The site on this putative DNA-binding protein from Pseudomonadota poses a problem of mixed chemistry: a binder must cover nonpolar side chains spread over several helices while accommodating the charged groups and exposed backbone around them. Here the binder is a helical miniprotein of 88 residues.

Target sequence: MSTAFESIKRGLQEAIEHAEGHSPPGTRIHRPRPVDVKALRAKVGMTQEQFAARFGFSTATLRHWERGDRTPHGPALVLLNVIERNPTAVIEALSA

Starting binder: SESEEKAEAAEIIVEQVLELLRGGKDDIKTHKRLLKIAFALIASYAKDNGLSIEEMKELYEVLAKEFAPFPEMLKALQELYEEWKKEQ

The predicted pose of the binder on its target:
């Protein structure tokens, strides 16, 4: 078994354990944070249509988020946090 | 590294999807999309680090065990894995 394999296997097992409630309260690195959607989109250099199509958001919802009359939540917020943290990795993974 | 960032991103998605599923508020389509992205990140990590087909199968089995209580998610995961296998 390679070191890289053991590292990601351990990380996935720990993530699963956290989801089952066996982690200390306040594991803050894994909690979704508010995202400035317009700033994020500008950072990755995409139009609203391109961003929506690439990441599976509706363009209408994206516009609401950027105007501030809706706030991302649930799975959408999770995805936005992942993109913000690591846009190159997400884009590369989706292009494969 | 970019490779470790892919792993971390996948781990975050898996944790959050499982928490949302256990919370009972299901948008199954969005959960499947997150799972697809997590699997793509794991596959990209495996490619970057030269993981064997057997090592990738073990990672798949870790996830499949946890998604077994959610049949639609498990089916989606199985389809992603089988598609990945065809491309090897």
């Amino acid at each position: 078994m390679s070191t890289a394999f053991e590292s990601i296997k351990r990380g996935l097992q720990e993530a699963i354990e956290h989801a089952e409630g066996h982690s200390p309260p306040g594991t803050r690195i894994h909690r979704p944070r508010p995202v400035d959607v317009k700033a994020l989109r500008a950072k990755v250099g995409m139009t609203q249509e391109q961003f929506a199509a690439r990441f599976g958001f509706s363009t209408a919802t994206l516009r609401h988020w950027e105007r501030g009359d809706r706030t991302p939540h649930g799975p959408a917020l999770v995805l936005l946090n992942v993109i913000e943290r690591n846009p190159t990795a997400v884009i590369e993974a989706l292009s494969a | 590294s970019e490779s470790e960032e892919k792993a971390e991103a996948a781990e975050i998605i898996v944790e959050q999807v499982l928490e949302l599923l256990r919370g009972g508020k299901d948008d199954i389509k969005t959960h499947k999309r997150l799972l697809k992205i997590a699997f793509a990140l794991i596959a990209s990590y495996a490619k970057d680090n030269g993981l064997s087909i057997e090592e990738m199968k073990e990672l798949y089995e870790v996830l499949a065990k946890e998604f077994a209580p959610f049949p639609e998610m498990l089916k989606a995961l199985q389809e992603l894995y089988e598609e990945w296998k065809k491309e090897q």

Nothing here is measured at the bench; structures and binding effects alike are computational predictions. Each variant carries binder replacements and is compared with the template, the best design so far, which changes only when a variant outranks it.

## Variant 1: p.Glu15Met and p.Glu72Pro

Binder Glu15, in helix 1, lies against target Ala15, His18 and Ala19 and hydrogen-bonds to His30, while binder Glu72, in helix 4, has no stable target contact. Predicted binding is essentially unchanged. Met15 keeps only target Ala15 and His18, and Pro72 stays out of the interface. Nonpolar packing may offset the lost hydrogen bond.

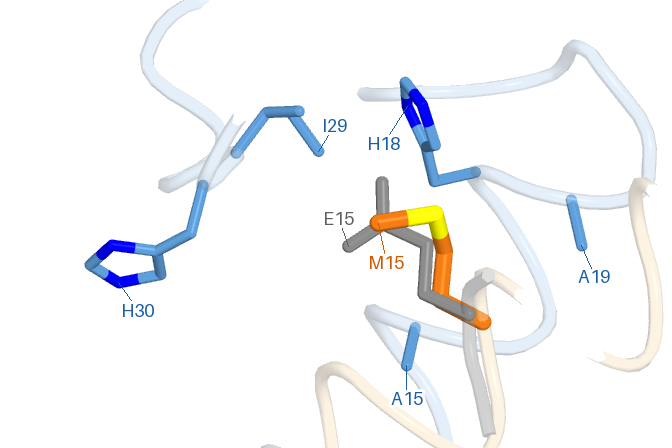
The p.Glu15Met replacement, with the old side chain gray, the new one orange, and target residues including Ala15, His18 and His30 blue. Only one of the repeated predictions is pictured each time, with dashes for its possible hydrogen bonds; only those that persist from model to model count as bonds in the text.

## Variant 2: p.Glu2Lys

At the start of helix 1, binder Glu2 sits near the like charge of target Glu92. The charge reversal comes out level in the prediction. Lys2 finds no lasting partner, perhaps because this end of the helix is too exposed for either charge to matter.

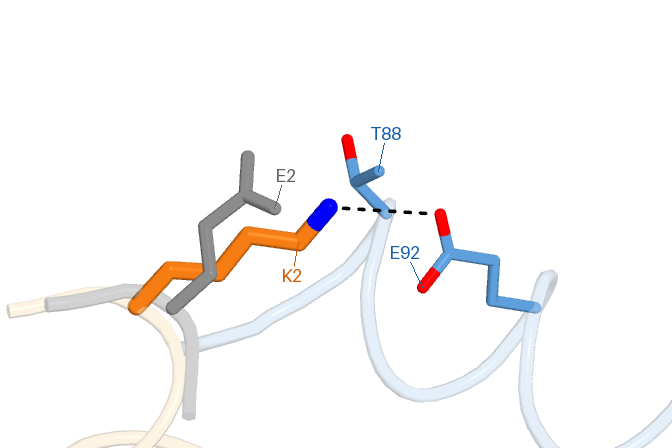
Position of p.Glu2Lys relative to target Thr88 and Glu92.

## Variant 3: p.Ala40Asn

Binder Ala40, in helix 2, rests on target Ala93. Asparagine is predicted to boost binding and enters the template. It hydrogen-bonds to the backbone of target Ala93 and reaches Ala96, while binder Arg33 and Lys36 engage target Leu94. Satisfying backbone groups at the end of this target helix plausibly outweighs the losses, which include binder Lys6's salt bridge to target Glu92.

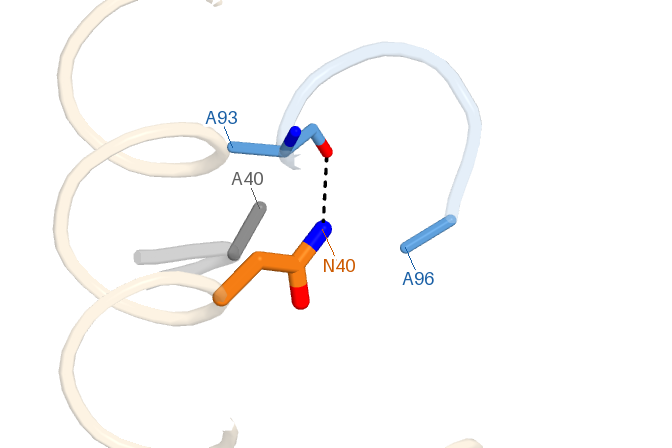
The p.Ala40Asn replacement beside target Ala93 and Ala96.

## Variant 4: p.Glu5Trp

In the template, Glu5 of helix 1 only grazes target Asn86. This variant comes out behind in the prediction. Trp5 does lie against target Asn86 and Ala89, so the contacts alone do not explain the result. An acid may simply suit the neighborhood of target Arg85 better than a bulky ring.

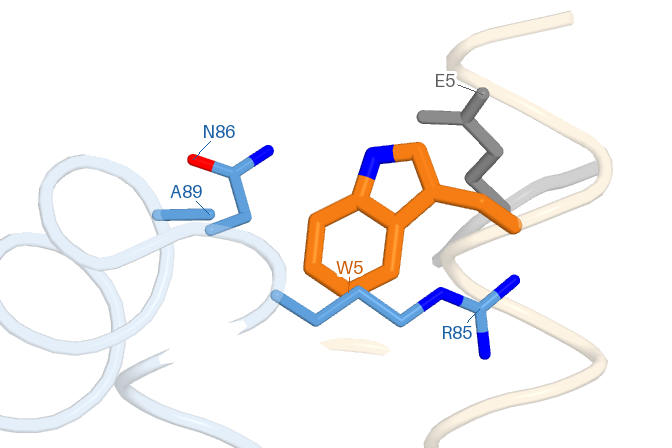
Target Arg85, Asn86 and Ala89 around p.Glu5Trp.

## Variant 5: p.Glu11Ile and p.His31Leu

Binder Glu11, in helix 1, covers target Gly11 and Leu12, and binder His31, in helix 2, meets target Pro75. Predicted binding is improved, and both replacements are carried forward. The new side chains keep the same partners, so the likely benefit is a better chemical match, with hydrocarbon replacing polar groups against nonpolar surfaces. Neither replacement can be credited separately.

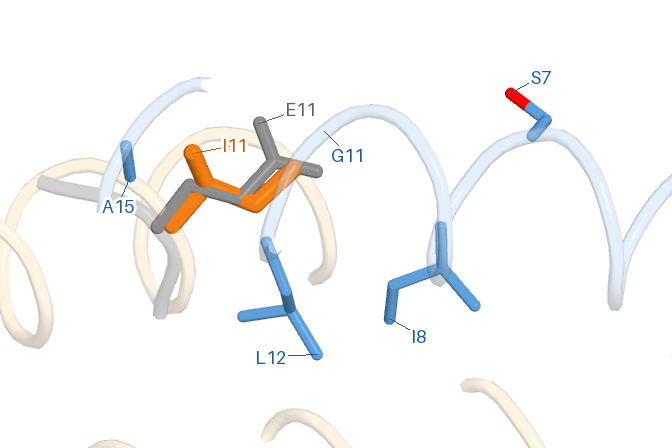
The p.Glu11Ile replacement with target Ile8, Gly11, Leu12 and Ala15.

## Variant 6: p.Glu19Ile

Binder Glu19, late in helix 1, touches target Ala19. The predicted effect is neutral. Ile19 makes the same contact, while binder Arg22 trades its salt bridge with target Glu20 for hydrogen bonds to the target backbone. There is probably little extra surface to bury here.

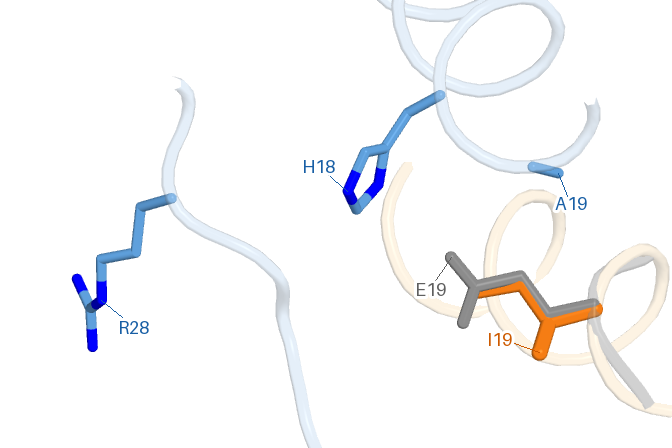
A view of p.Glu19Ile with target His18, Ala19 and Arg28.

## Variant 7: p.Glu66Ala

In helix 3, binder Glu66 contacts target Ile16 and lies near the negative charge of target Glu20. Truncating it leaves predicted binding about where it was. Ala66 still reaches target Ile16, and the repulsion it removes was presumably weak.

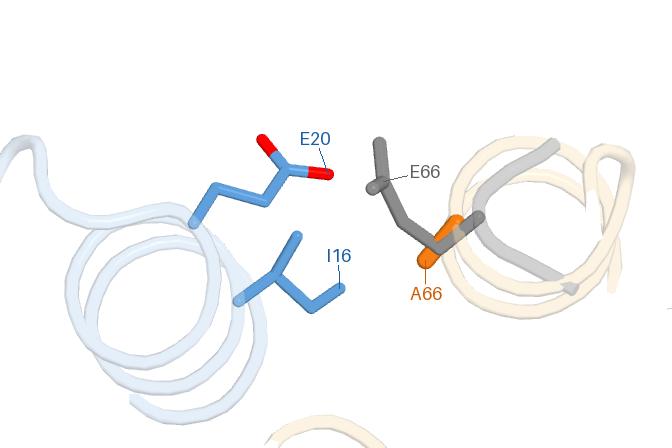
Target Ile16 and Glu20 alongside p.Glu66Ala.

## Variant 8: p.Tyr45Phe and p.Val62Tyr

Binder Tyr45, in helix 2, lies on target Ala4 and Ile8 and hydrogen-bonds to the Ala4 backbone. Binder Val62, in helix 3, brushes target Lys9, Gln13 and Ile16. The pair ties with the template in the prediction. Phe45 keeps the packing without the hydrogen bond, and Tyr62 settles against target Leu12, Gln13 and Ile16. A loss and a gain may cancel, or both may be unimportant.

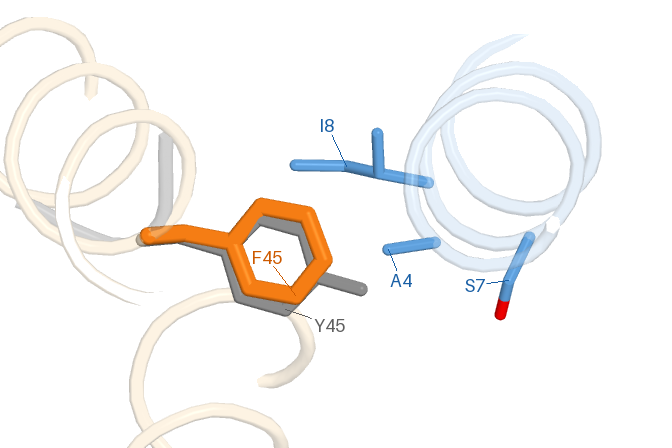
The p.Tyr45Phe replacement near target Ala4, Ser7 and Ile8.

## Variant 9: p.Arg22Lys and p.Leu51Phe

Binder Arg22, in helix 1, forms a salt bridge with target Glu20, and the binder's loop residue Leu51 touches target Phe5. No appreciable change in binding is predicted. Lys22 loses the bridge and rests on target Ala19, while Phe51 spans target Ala4, Phe5 and Ile8. The wider coverage might only compensate for the missing ion pair.

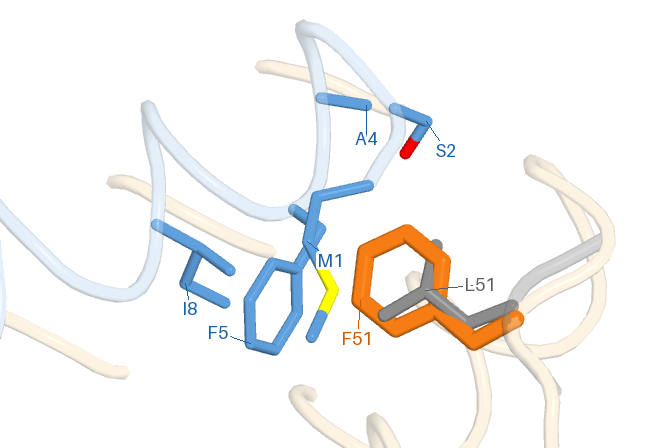
A view of p.Leu51Phe with target Ala4, Phe5 and Ile8.

## Variant 10: p.Glu55Thr

Binder Glu55, in helix 3, also leans on target Phe5. The predicted effect of threonine is negative. Thr55 retains that contact, and the losses, including contacts with target His30, are too distant to offer a clear explanation. A short, branched side chain may suit the helix less well or reach the target's N-terminus less easily.

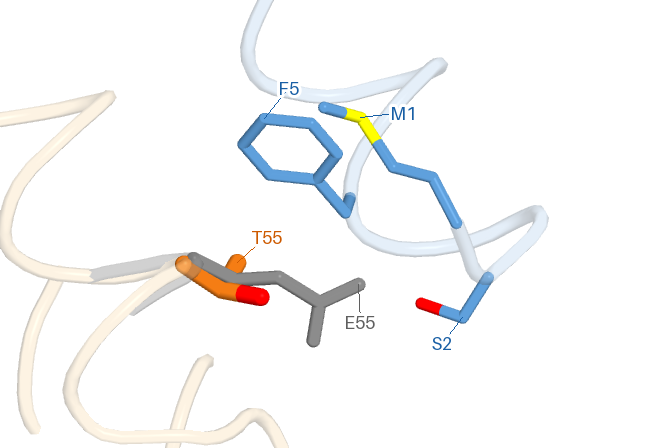
Target Met1, Ser2 and Phe5 around p.Glu55Thr.

## Variant 11: p.Leu34Pro

From within helix 2, binder Leu34 sits against target Val78 and Leu79. Predicted binding is sharply reduced. Pro34 holds no stable target contact, and binder Leu20, Asp27 and Thr30 each lose a contact on the same patch. Proline lacks the backbone NH that a helix needs, so it probably distorts the scaffold as well as removing a hydrophobic anchor.

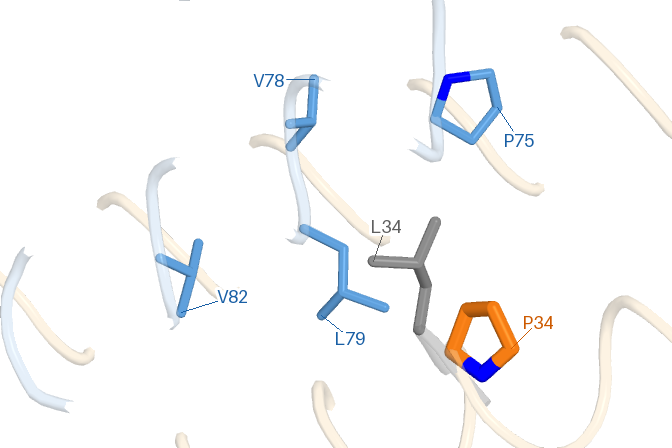
The p.Leu34Pro replacement with target Pro75, Val78, Leu79 and Val82.

## Variant 12: p.Ile42Met

Binder Ile42, in helix 2, contacts target Ile8 and Leu12. Methionine is neither ahead nor behind in the prediction. It keeps target Ile8, while binder Leu63 picks up target Leu12, suggesting that this nonpolar cluster can redistribute its packing.

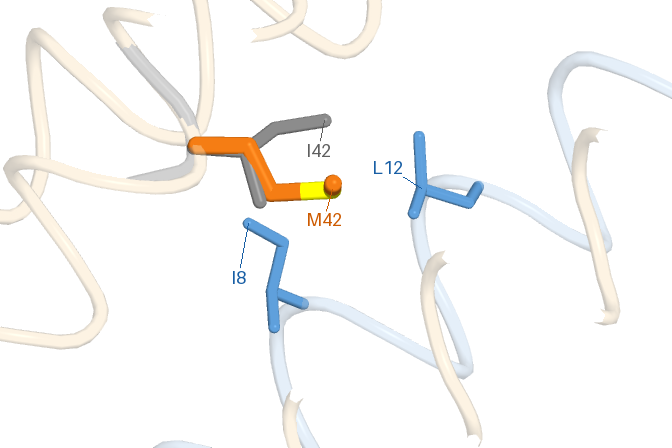
Target Ile8 and Leu12 beside p.Ile42Met.

## Variant 13: p.Leu18Pro

In helix 1, binder Leu18 bridges target Ile16 and Ala19. The replacement is predicted to diminish binding. Pro18 retains only target Ala19, and the hydrogen bond from binder Glu15 to target His18 disappears, as does binder Arg22's salt bridge. Strain in the helical backbone is a likely cause.

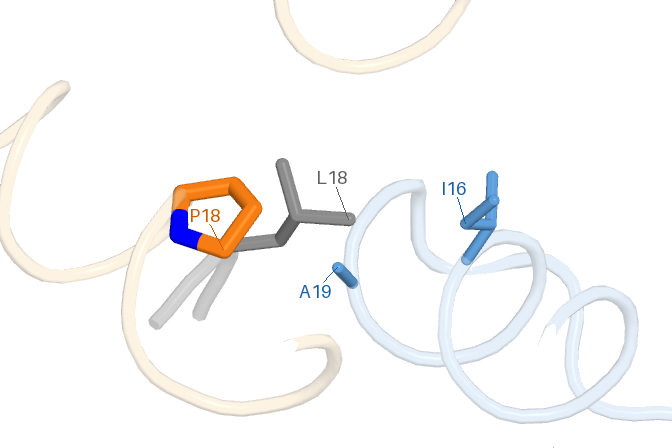
The p.Leu18Pro replacement opposite target Ile16 and Ala19.

## Variant 14: p.Leu51Met

Binder Leu51 meets target Phe5 from the loop after helix 2. With methionine there, predicted binding holds steady. Met51 touches the same ring, which seems to accept nonpolar partners of several shapes.

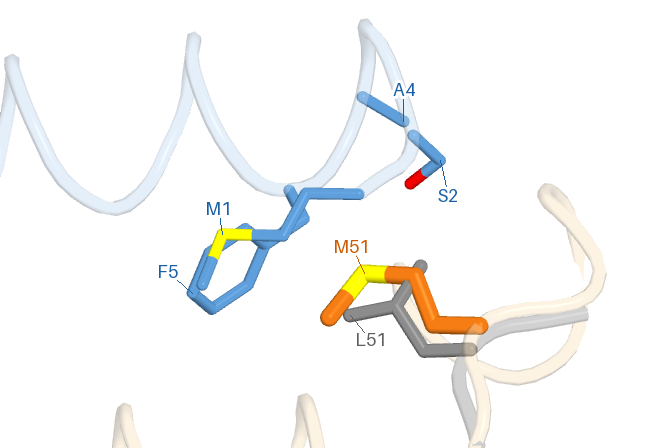
A view of p.Leu51Met with target Met1, Ser2, Ala4 and Phe5.

## Variant 15: p.Gln16Tyr

Binder Gln16, in helix 1, hydrogen-bonds to the backbone of target His30 and fits against His30 and Val78. The variant falls far behind in the prediction. Tyr16 keeps those contacts and adds target Arg31 and Pro32, but others are lost, including binder Glu15's hydrogen bond to target His30 and binder Asn40's contact with target Ala96. The ring may push the partners out of register, though the contacts hardly explain so large a drop.

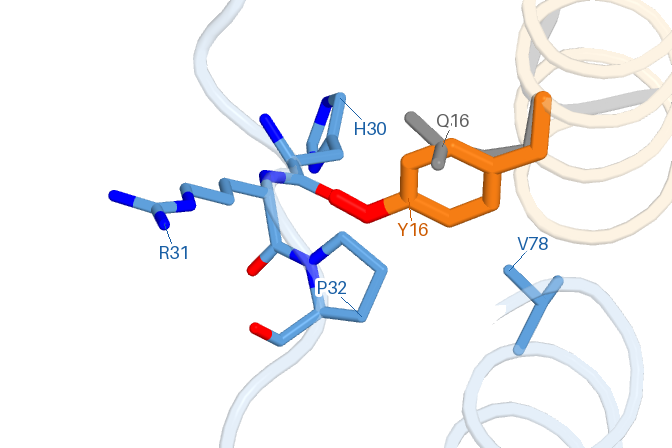
Target His30, Arg31, Pro32 and Val78 around p.Gln16Tyr.

## Variant 16: p.Ala9Ile

Binder Ala9, in helix 1, makes no consistent contact with the target. The predicted effect is positive, and Ile9 joins the template. It lies against target Arg85 and Asn86, and binder Glu5 gains a salt bridge to that arginine. The larger side chain probably fills vacant space and may help position the arginine for pairing.

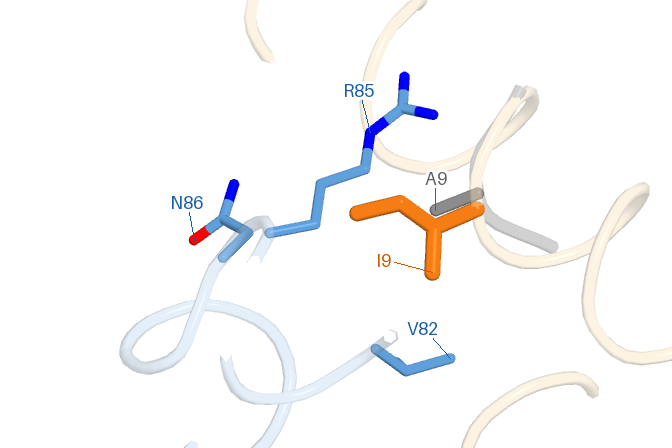
The p.Ala9Ile replacement near target Val82, Arg85 and Asn86.

## Variant 17: p.Leu18Val

Binder Leu18 still lies across target Ile16 and Ala19. Predicted binding is effectively unchanged by valine. Like proline, it keeps only target Ala19, which suggests that proline's penalty comes from its backbone geometry more than from losing target Ile16.

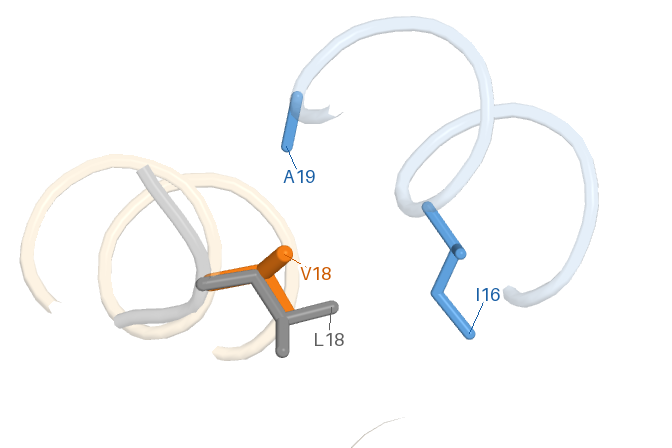
Target Ile16 and Ala19 alongside p.Leu18Val.

## Variant 18: p.Glu5Asp

Binder Glu5 now pairs with target Arg85. The shorter acid draws level in the prediction. Asp5 preserves the salt bridge and adds a hydrogen bond to target Asn86, so charge appears to matter more here than exact length.

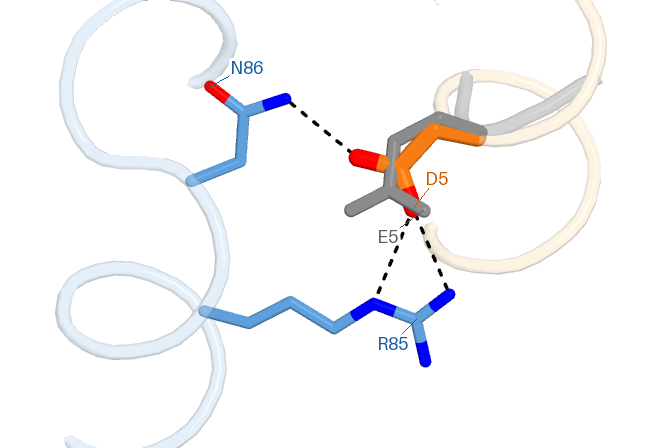
A view of p.Glu5Asp with target Arg85 and Asn86.

## Variant 19: p.Leu31Phe

Binder Leu31, early in helix 2, rests on target Pro75. The predicted effect is negligible. Phe31 has the same single partner, whose small ring is presumably covered well enough by leucine.

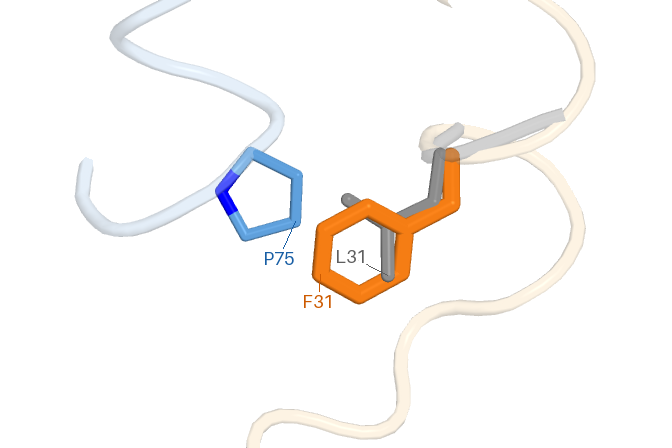
The p.Leu31Phe replacement beside target Pro75.

## What this target asks of a binder

The best design is variant 16, which carries p.Ala9Ile, p.Glu11Ile, p.His31Leu and p.Ala40Asn. It comes out far ahead of the starting binder in the prediction, with a confidently modelled interface.

Final sequence: SESEEKAEIAIIIVEQVLELLRGGKDDIKTLKRLLKIAFNLIASYAKDNGLSIEEMKELYEVLAKEFAPFPEMLKALQELYEEWKKEQ

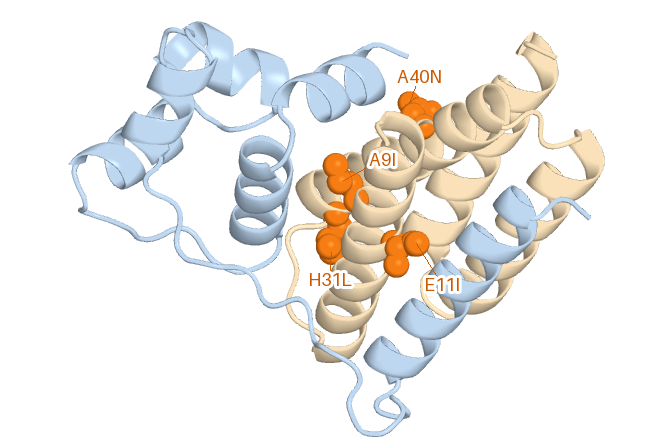
The whole final complex, with the target pale blue, the binder pale orange, and side chains that differ from the start shown as orange spheres.

The predictions favor medium-sized aliphatic side chains at binder position 9, against target Arg85 and Asn86, and at position 34, against target Val78 and Leu79. The same holds for positions 11 and 31, judged as a pair, which cover target Gly11, Leu12 and Pro75. Binder positions 18, 31, 42 and 51 accept more than one nonpolar shape.

The favored polar groups are those with a definite partner: binder Asn40 for the backbone of target Ala93, binder Gln16 for the backbone of target His30, and either acid at position 5 for target Arg85. Glutamate is also preferred to threonine at binder position 55.

The predictions argue against proline at helical positions 18 and 34, tryptophan at 5 and tyrosine at 16. Removing like charges at binder positions 2 and 66 brings no predicted gain, and a longer list of contacts is no assurance of one.